# Reshaping a nanobody against a helix-turn-helix regulator

The target is a helix-turn-helix transcriptional regulator from Sphingomonadaceae.

Target sequence: MAGRARQLIARNVRALREARRMTQEDLAGEAEVDRSYISEIENAHFSVSADLVEKLADVFGVEIYEMFHPDTAENAKHASLG

Starting nanobody, numbered sequentially along its chain: QVQLQESGGGLVQPGGSLRLSCAASGSSIGDFIVGWYRQAPGKQREPVAISANEGLISYAEPVKGRFTISRDNAQNKVYLQMNSLKPEDTAVYYCWLYDLDEEERSWGQGTQVTVSS

Co-folded model of the target and the binder:
Amino acid sequence: MAGRARQLIARNVRALREARRMTQEDLAGEAEVDRSYISEIENAHFSVSADLVEKLADVFGVEIYEMFHPDTAENAKHASLG
Amino acid sequence: QVQLQESGGGLVQPGGSLRLSCAASGSSIGDFIVGWYRQAPGKQREPVAISANEGLISYAEPVKGRFTISRDNAQNKVYLQMNSLKPEDTAVYYCWLYDLDEEERSWGQGTQVTVSS
């Protein structure tokens, strides 16, 4: 995965997780990864594999492109506010 | 500032194929997120295929298995191969790029695809 997209993916993962009221531990359990890995993703500390991006999209129930789309975080926050 | 020009649209019978091209100028598209959207009359513009580098690709459900997005960074072009076309694919197709560094998006002017017998 391109390292430049990591900031965008990090932002979207956090927004989607918070919109669903999931903790990082909740998400890690659903995605079958360690919680520290979710924390590293959300802080954009390393590149995320395409396979994990697809798995996270499945957990959130969104299209794969939403994981790396510039509008996803704002859309998730807007829906959460109602 | 990136400028985009689509080509390859036209009139085609159901079951036919078209290849759309998008030529970019003004900047290299190397690390951009690239994609195609479409807009049918009276409907909202919707994503069709969106790609990041290193093979991360997403297709809208109605086009999976029929459409293929690709890019040629050396020629600064993005493509959409459309196979097994159906009347519901009739729309204006727009090339779309997102510059991760500048956080800027660019749209082409669109190319008409009409699928009709």
């Amino acid at each position: 995965m391109a390292g430049r997209a990591r900031q965008l993916i990090a932002r979207n993962v956090r927004a989607l997780r918070e919109a669903r009221r999931m903790t990082q531990e909740d998400l890690a359990g659903e995605a079958e990864v360690d919680r520290s890995y979710i924390s590293e993703i959300e802080n954009a500390h390393f590149s995320v594999s395409a396979d994990l991006v697809e798995k996270l999209a499945d957990v959130f129930g969104v299209e794969i492109y939403e994981m790396f789309h510039p509008d996803t975080a704002e859309n998730a926050k807007h829906a959460s506010l109602g | 500032q990136v400028q985009l020009q689509e080509s390859g649209g036209g009139l085609v019978q159901p079951g036919g194929s078209l290849r759309l091209s998008c030529a970019a100028s003004g900047s290299s598209i190397g690390d951009f997120i690239v994609g195609w959207y479409r807009q049918a009359p009276g409907k909202q513009r919707e994503p069709v295929a969106i790609s990041a580098n290193e093979g991360l690709i997403s297709y809208a459900e109605p086009v999976k298995g029929r459409f293929t997005i690709s890019r040629d960074n050396a020629q600064n072009k993005v493509y959409l191969q459309m196979n097994s076309l159906k009347p519901e694919d009739t729309a204006v197709y727009y090339c779309w790029l997102y510059d991760l560094d500048e956080e800027e998006r660019s749209w082409g002017q669109g190319t008409q695809v009409t699928v009709s017998s």

The complexes here are computed models, and every outcome is predicted rather than measured.

## 1. What does Ile50Leu/Ser51Asp do in CDR2?

Predicted affinity falls sharply. In the starting design, Ile50 rests against the target's Tyr65 and Phe68, while Ser51 only grazes Phe68. The variant has no reliable pose. Leucine may fit these rings poorly, or aspartate may bring charge too near them, but the two effects cannot be separated.

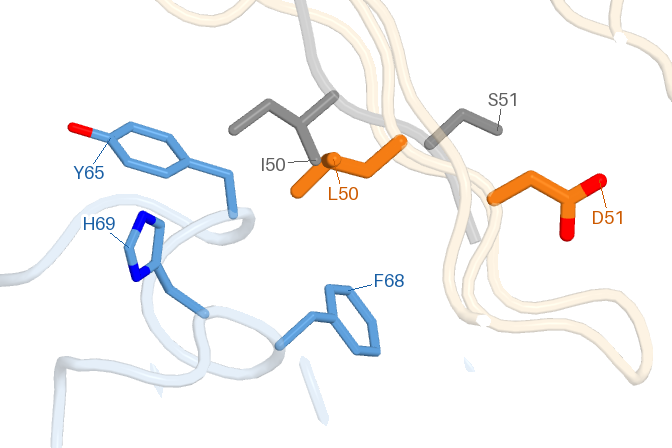
Ile50Leu/Ser51Asp near target Tyr65, Phe68 and His69, with old side chains gray, new ones orange and target residues blue. Each close-up shows one of several predicted models, with close polar atoms joined by dashes; some don't hold up in repeat predictions, and the text doesn't count them.

## 2. How does Ile33Phe fare in CDR1?

The predicted effect is strongly negative. Ile33 lies against the target's Phe68, and with phenylalanine the nanobody cannot be placed confidently. A second ring may crowd this spot.

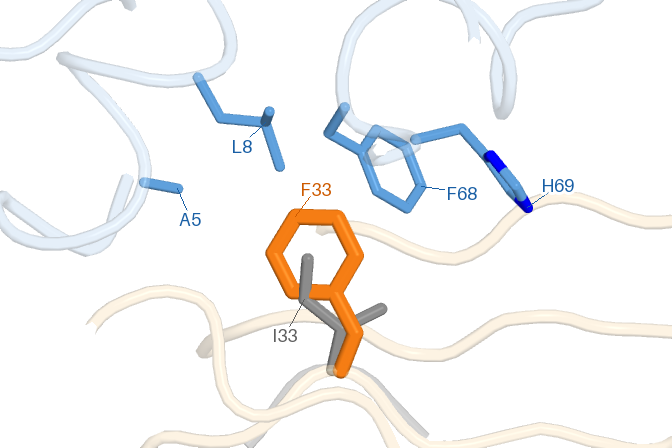
Ile33Phe overlaid on the earlier pose, with target Ala5, Leu8, Phe68 and His69.

## 3. Does Ile57Leu make a difference?

It is predicted to impair binding severely. Ile57, in CDR2, only brushes the target's Ile64, yet its isomer leaves the pose uncertain. So slight a contact does not explain the loss.

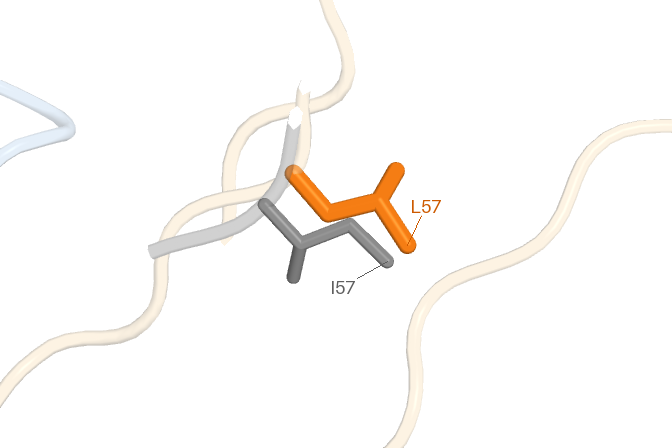
A close view of Ile57Leu.

## 4. What happens with Tyr98Trp in CDR3?

Predicted affinity decreases steeply. Tyr98 sits against the target's Pro70, a common pairing of aromatic ring and proline. The variant has no dependable pose, perhaps because tryptophan is too bulky here.

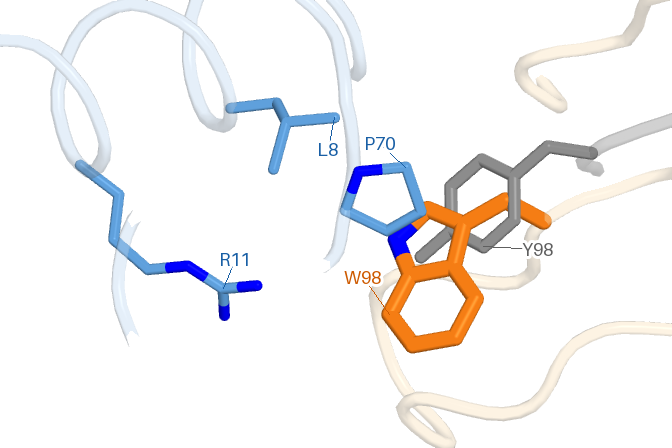
Tyr98Trp with target Leu8, Arg11 and Pro70.

## 5. What comes of Gly55Ala?

Predicted affinity rises, and this variant replaces the start as the best design so far. Gly55, in CDR2, has no steady target contact, whereas alanine lightly touches the target's Met1 and Ala50. Those touches may help, as may a less flexible loop backbone.

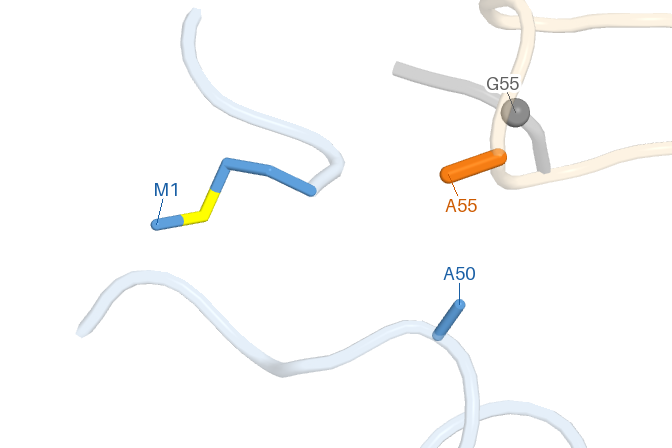
Gly55Ala beside target Met1 and Ala50.

## 6. How does Leu56Ile affect CDR2?

The change is predicted to impair binding greatly. Leu56 nestles against a hydrophobic patch formed by the target's Ala50, Val53 and Phe68. Isoleucine yields no trustworthy pose. It is similarly oily but branches nearer the backbone, which suggests that shape matters.

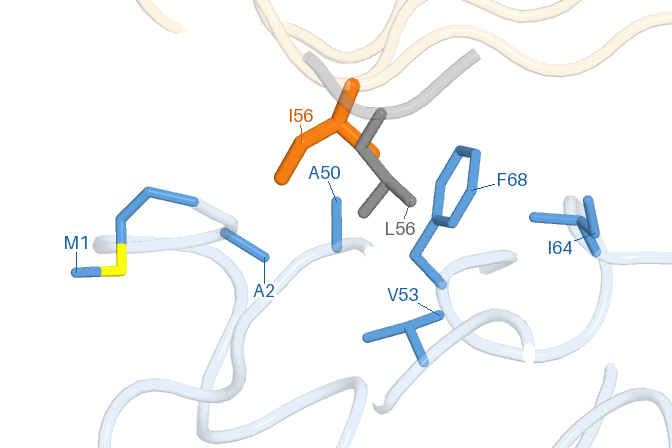
Leu56Ile superimposed on the earlier pose, near target Ala50, Val53, Ile64 and Phe68.

## 7. What does Asp101Ser do in CDR3?

Predicted affinity is about the same, and the change is not kept. Asp101 forms a salt bridge with the target's Arg4, while serine hydrogen-bonds to that arginine and lies against it. A negative charge appears dispensable here.

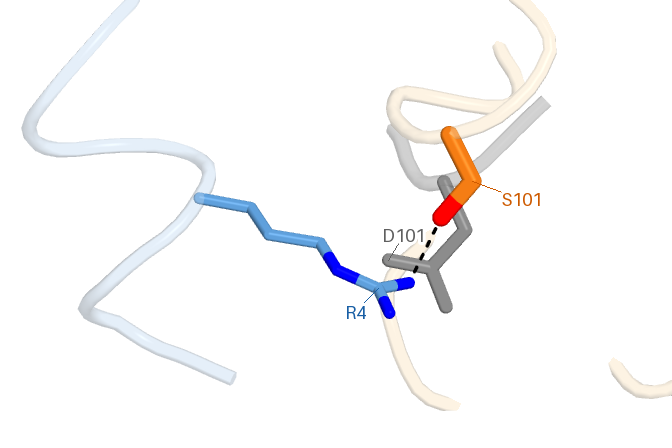
Asp101Ser next to target Arg4.

## 8. How does Leu56Ala compare?

Predicted affinity falls far below that of the best design so far, and the pose becomes unreliable. Alanine's methyl group is probably too short to replace leucine against the target's Ala50, Val53 and Phe68.

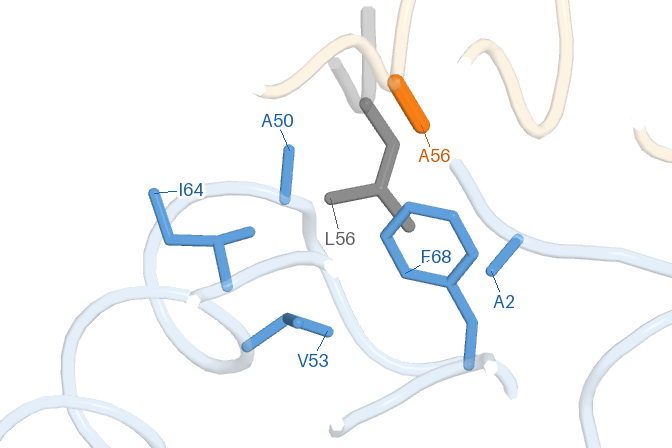
Leu56Ala laid over the earlier pose, near target Ala50, Val53 and Phe68.

## 9. What about Leu56Arg?

The predicted effect is heavily negative. Leucine's nonpolar contacts give way to an uncertain pose. Arginine has plenty of reach, but burying its charge against this patch is likely to be costly.

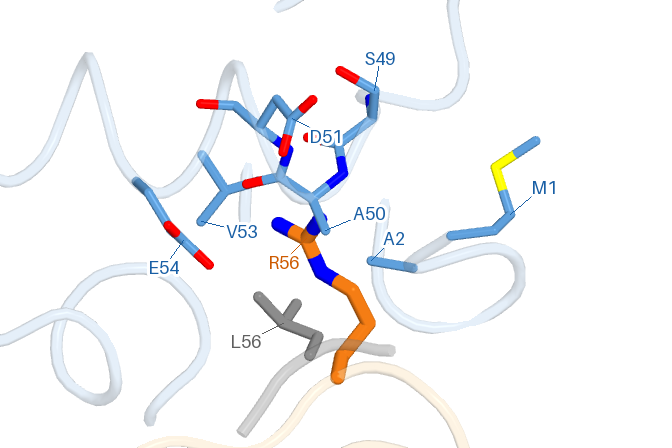
Leu56Arg on the earlier pose, with target residues including Ala50, Asp51, Val53 and Glu54.

## 10. Where does Ile57Val lead?

Predicted affinity decreases sharply. A faint contact with the target's Ile64 is exchanged for an equally faint one with Phe68, and the nanobody's Trp96 stops resting on the target's His69. That loss in CDR3 hints at a wider shift in how the nanobody sits.

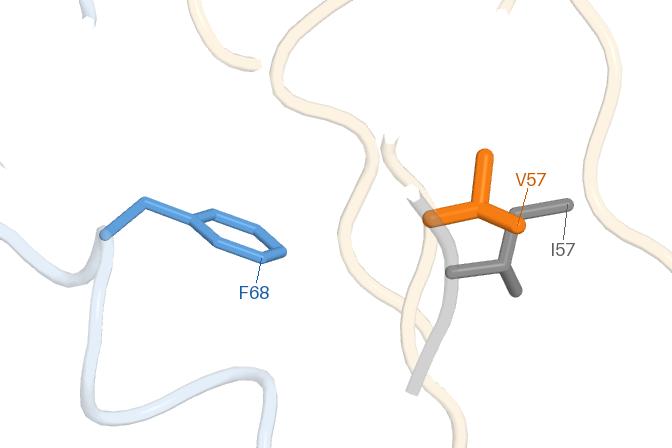
Ile57Val with target Phe68.

## 11. How does Ile57Ala turn out?

It is predicted to impair binding badly, and no clear pose emerges. Leucine, valine and alanine all fare poorly here, although isoleucine hardly meets the target's Ile64. Its role may be to support the shape of CDR2.

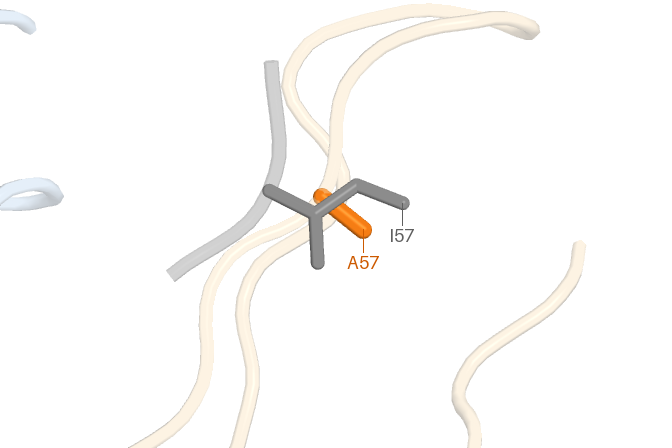
Ile57Ala overlaid on the earlier pose.

## 12. What follows from Tyr98Ser?

Predicted affinity falls a long way. Serine removes the ring that meets the target's Pro70, and the nanobody's placement becomes doubtful. Together with the tryptophan result, this suggests that the site prefers a ring of tyrosine's size.

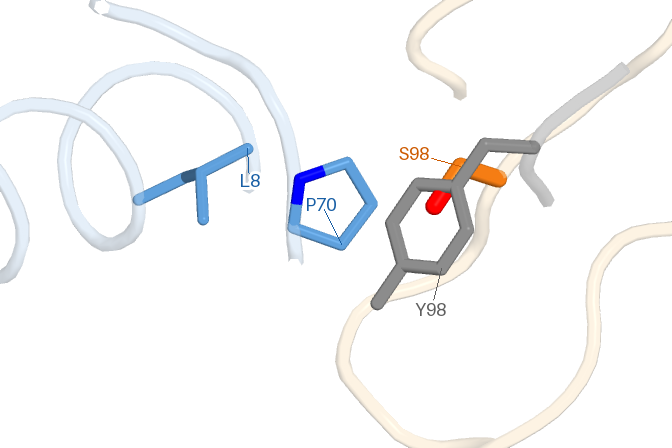
Tyr98Ser near target Leu8 and Pro70.

## 13. What does Ala52Leu do in CDR2?

It is predicted to improve binding, and it joins Gly55Ala in the best design so far. Alanine contacts the target's Phe68; leucine keeps that contact and also reaches the target's Ala5. The longer nonpolar side chain plausibly fills spare room between these two helical residues.

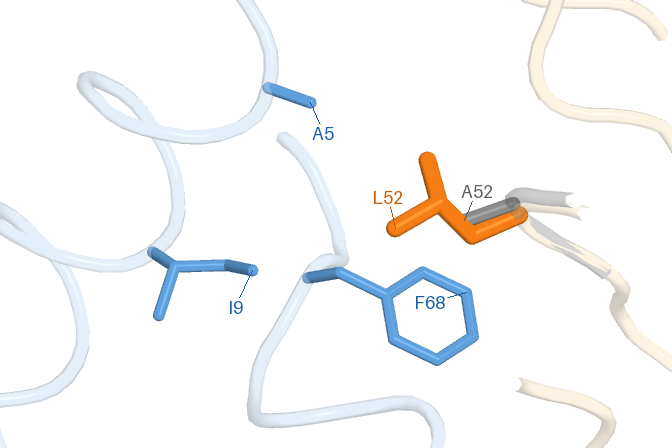
Ala52Leu among target Ala5, Ile9 and Phe68.

## 14. How does Ser58Gly/Asp101Tyr fare?

Predicted affinity increases, and both changes are carried forward. Ser58 lies against the target's Ile64 and Tyr65 and hydrogen-bonds to the Tyr65 backbone, whereas glycine only skims those residues and Phe68. Asp101 by now scarcely touches the target's Arg4, but tyrosine settles against it, a pairing that suits aromatic rings.

Elsewhere, the nanobody's Lys64 gains a salt bridge with the target's Glu63, though its Glu61 also comes near that like charge. Its Ile33 no longer leans on the target's Phe68. Either change, or both, could account for the gain.

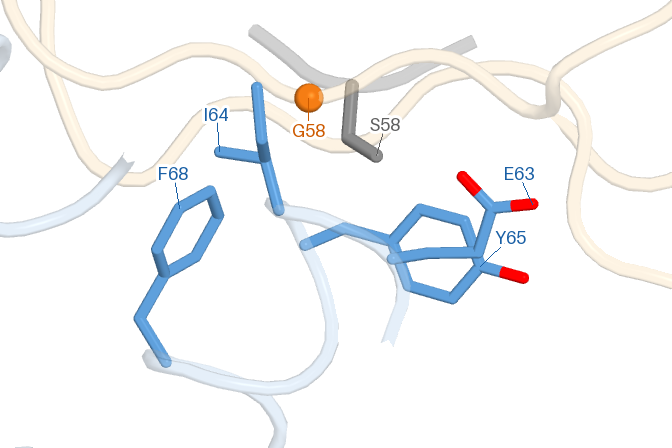
Ser58Gly with target Glu63, Ile64, Tyr65 and Phe68.

## 15. What is the effect of Leu56Met?

The predicted effect is roughly neutral, so leucine stays. In the best design so far, Leu56 contacts the target's Ala50 and Val53; methionine keeps both and adds Phe68. Unlike the other replacements, it shares leucine's combination of reach, nonpolar character and no branch beside the backbone, which may be why it is tolerated.

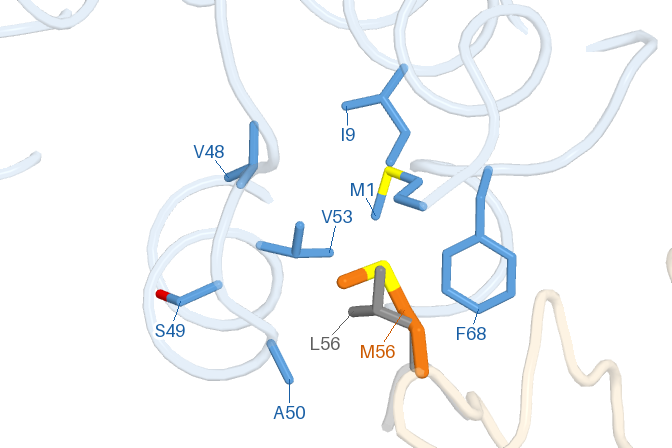
Leu56Met amid target residues including Val48, Ala50, Val53 and Phe68.

## 16. What happens with Tyr98Glu/Leu100Tyr?

Predicted affinity falls steeply. Glu98 still meets the target's Pro70 but brings a negative charge near its Asp71. Position 100 keeps contact with the target's Arg4 and trades Ala5 for Gln7.

The nanobody's Tyr37 moves its hydrogen bond from the target's His69 to Asp71 and now leans on His69, while its Asp31 gains a backbone hydrogen bond with Arg4. Its Ile50 and Leu56 lose their packing against the target's Tyr65 and Ala50, respectively. Charge repulsion is a plausible cause, but neither change is tested alone.

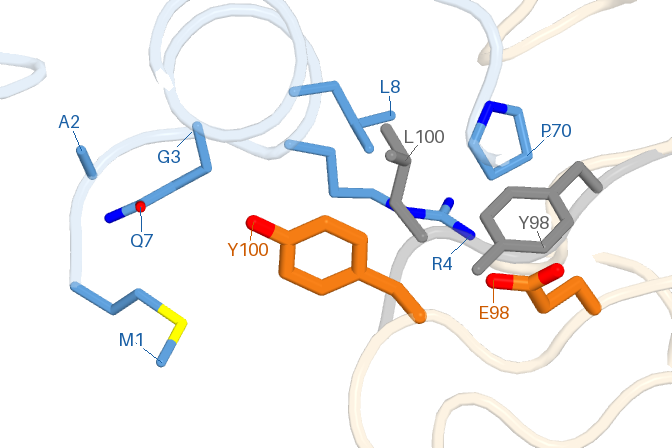
Tyr98Glu/Leu100Tyr with target residues including Arg4, Gln7, Leu8 and Pro70.

## 17. Does Tyr59Trp make a difference?

The predicted effect is negative. Either ring at this CDR2 position only grazes the target's Glu63 and Tyr65. The nanobody's Leu56 regains the target's Phe68, but its Lys64 loses the salt bridge to Glu63, which may matter more.

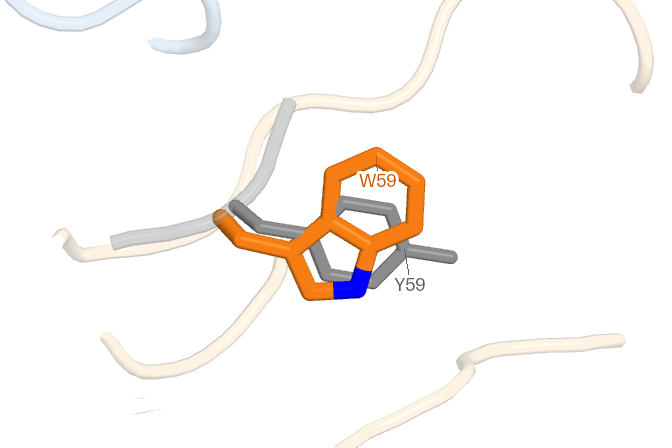
A close view of Tyr59Trp.

## 18. What comes of Ala55Leu?

Predicted affinity is essentially unchanged, and alanine stays. Both side chains just brush the target's Ala50. Extra bulk seems to add nothing, consistent with the earlier gain coming from replacing a flexible glycine.

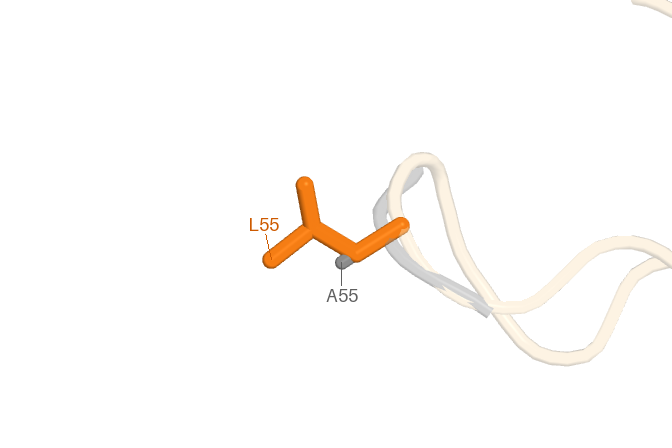
A close view of Ala55Leu.

## What does this target want from a binder?

The best design overall carries Ala52Leu/Gly55Ala/Ser58Gly/Asp101Tyr. Its interface is modeled with confidence, and its predicted affinity is far above that of the start.

Final sequence: QVQLQESGGGLVQPGGSLRLSCAASGSSIGDFIVGWYRQAPGKQREPVAISLNEALIGYAEPVKGRFTISRDNAQNKVYLQMNSLKPEDTAVYYCWLYDLYEEERSWGQGTQVTVSS

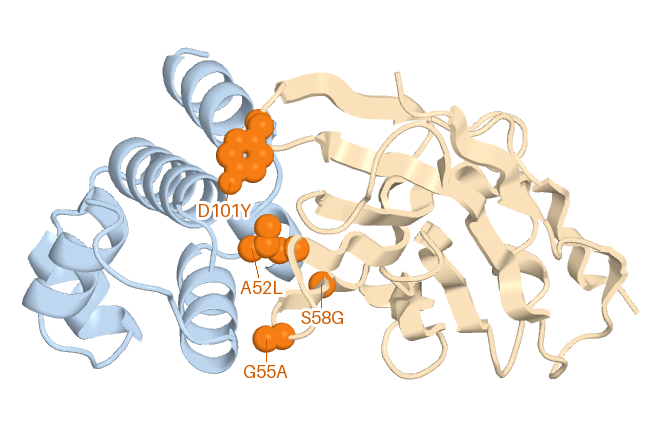
The whole final complex, with the target pale blue, the nanobody pale orange and side chains that differ from the start as orange spheres.

The predictions favor closely fitted nonpolar side chains in CDR2: Ile50 on the target's Tyr65 and Phe68, Leu52 on its Ala5 and Phe68, and leucine or methionine at 56 on its Ala50 and Val53. Alongside these, they favor alanine or leucine over glycine at 55, and keeping Ile57 and Tyr59 despite their faint contacts.

In CDR3, the favored design sets Trp96 and Tyr98 against the target's Pro70, Leu100 against its Arg4 and Ala5, and Tyr101 (introduced together with Gly58) against Arg4. The nanobody's positive Lys64 and Arg105 pair with the target's Glu63 and Asp71. From the framework, Tyr37 hydrogen-bonds to the target's His69 and Pro47 rests on its Tyr65.

The predictions argue against phenylalanine at nanobody position 33, a short, charged or beta-branched residue at 56, and tryptophan or serine at 98. They also disfavor both paired changes that put an acid at 51 or 98. Shape appears to count as much as hydrophobicity, since even a swap between leucine and isoleucine can carry a large predicted cost.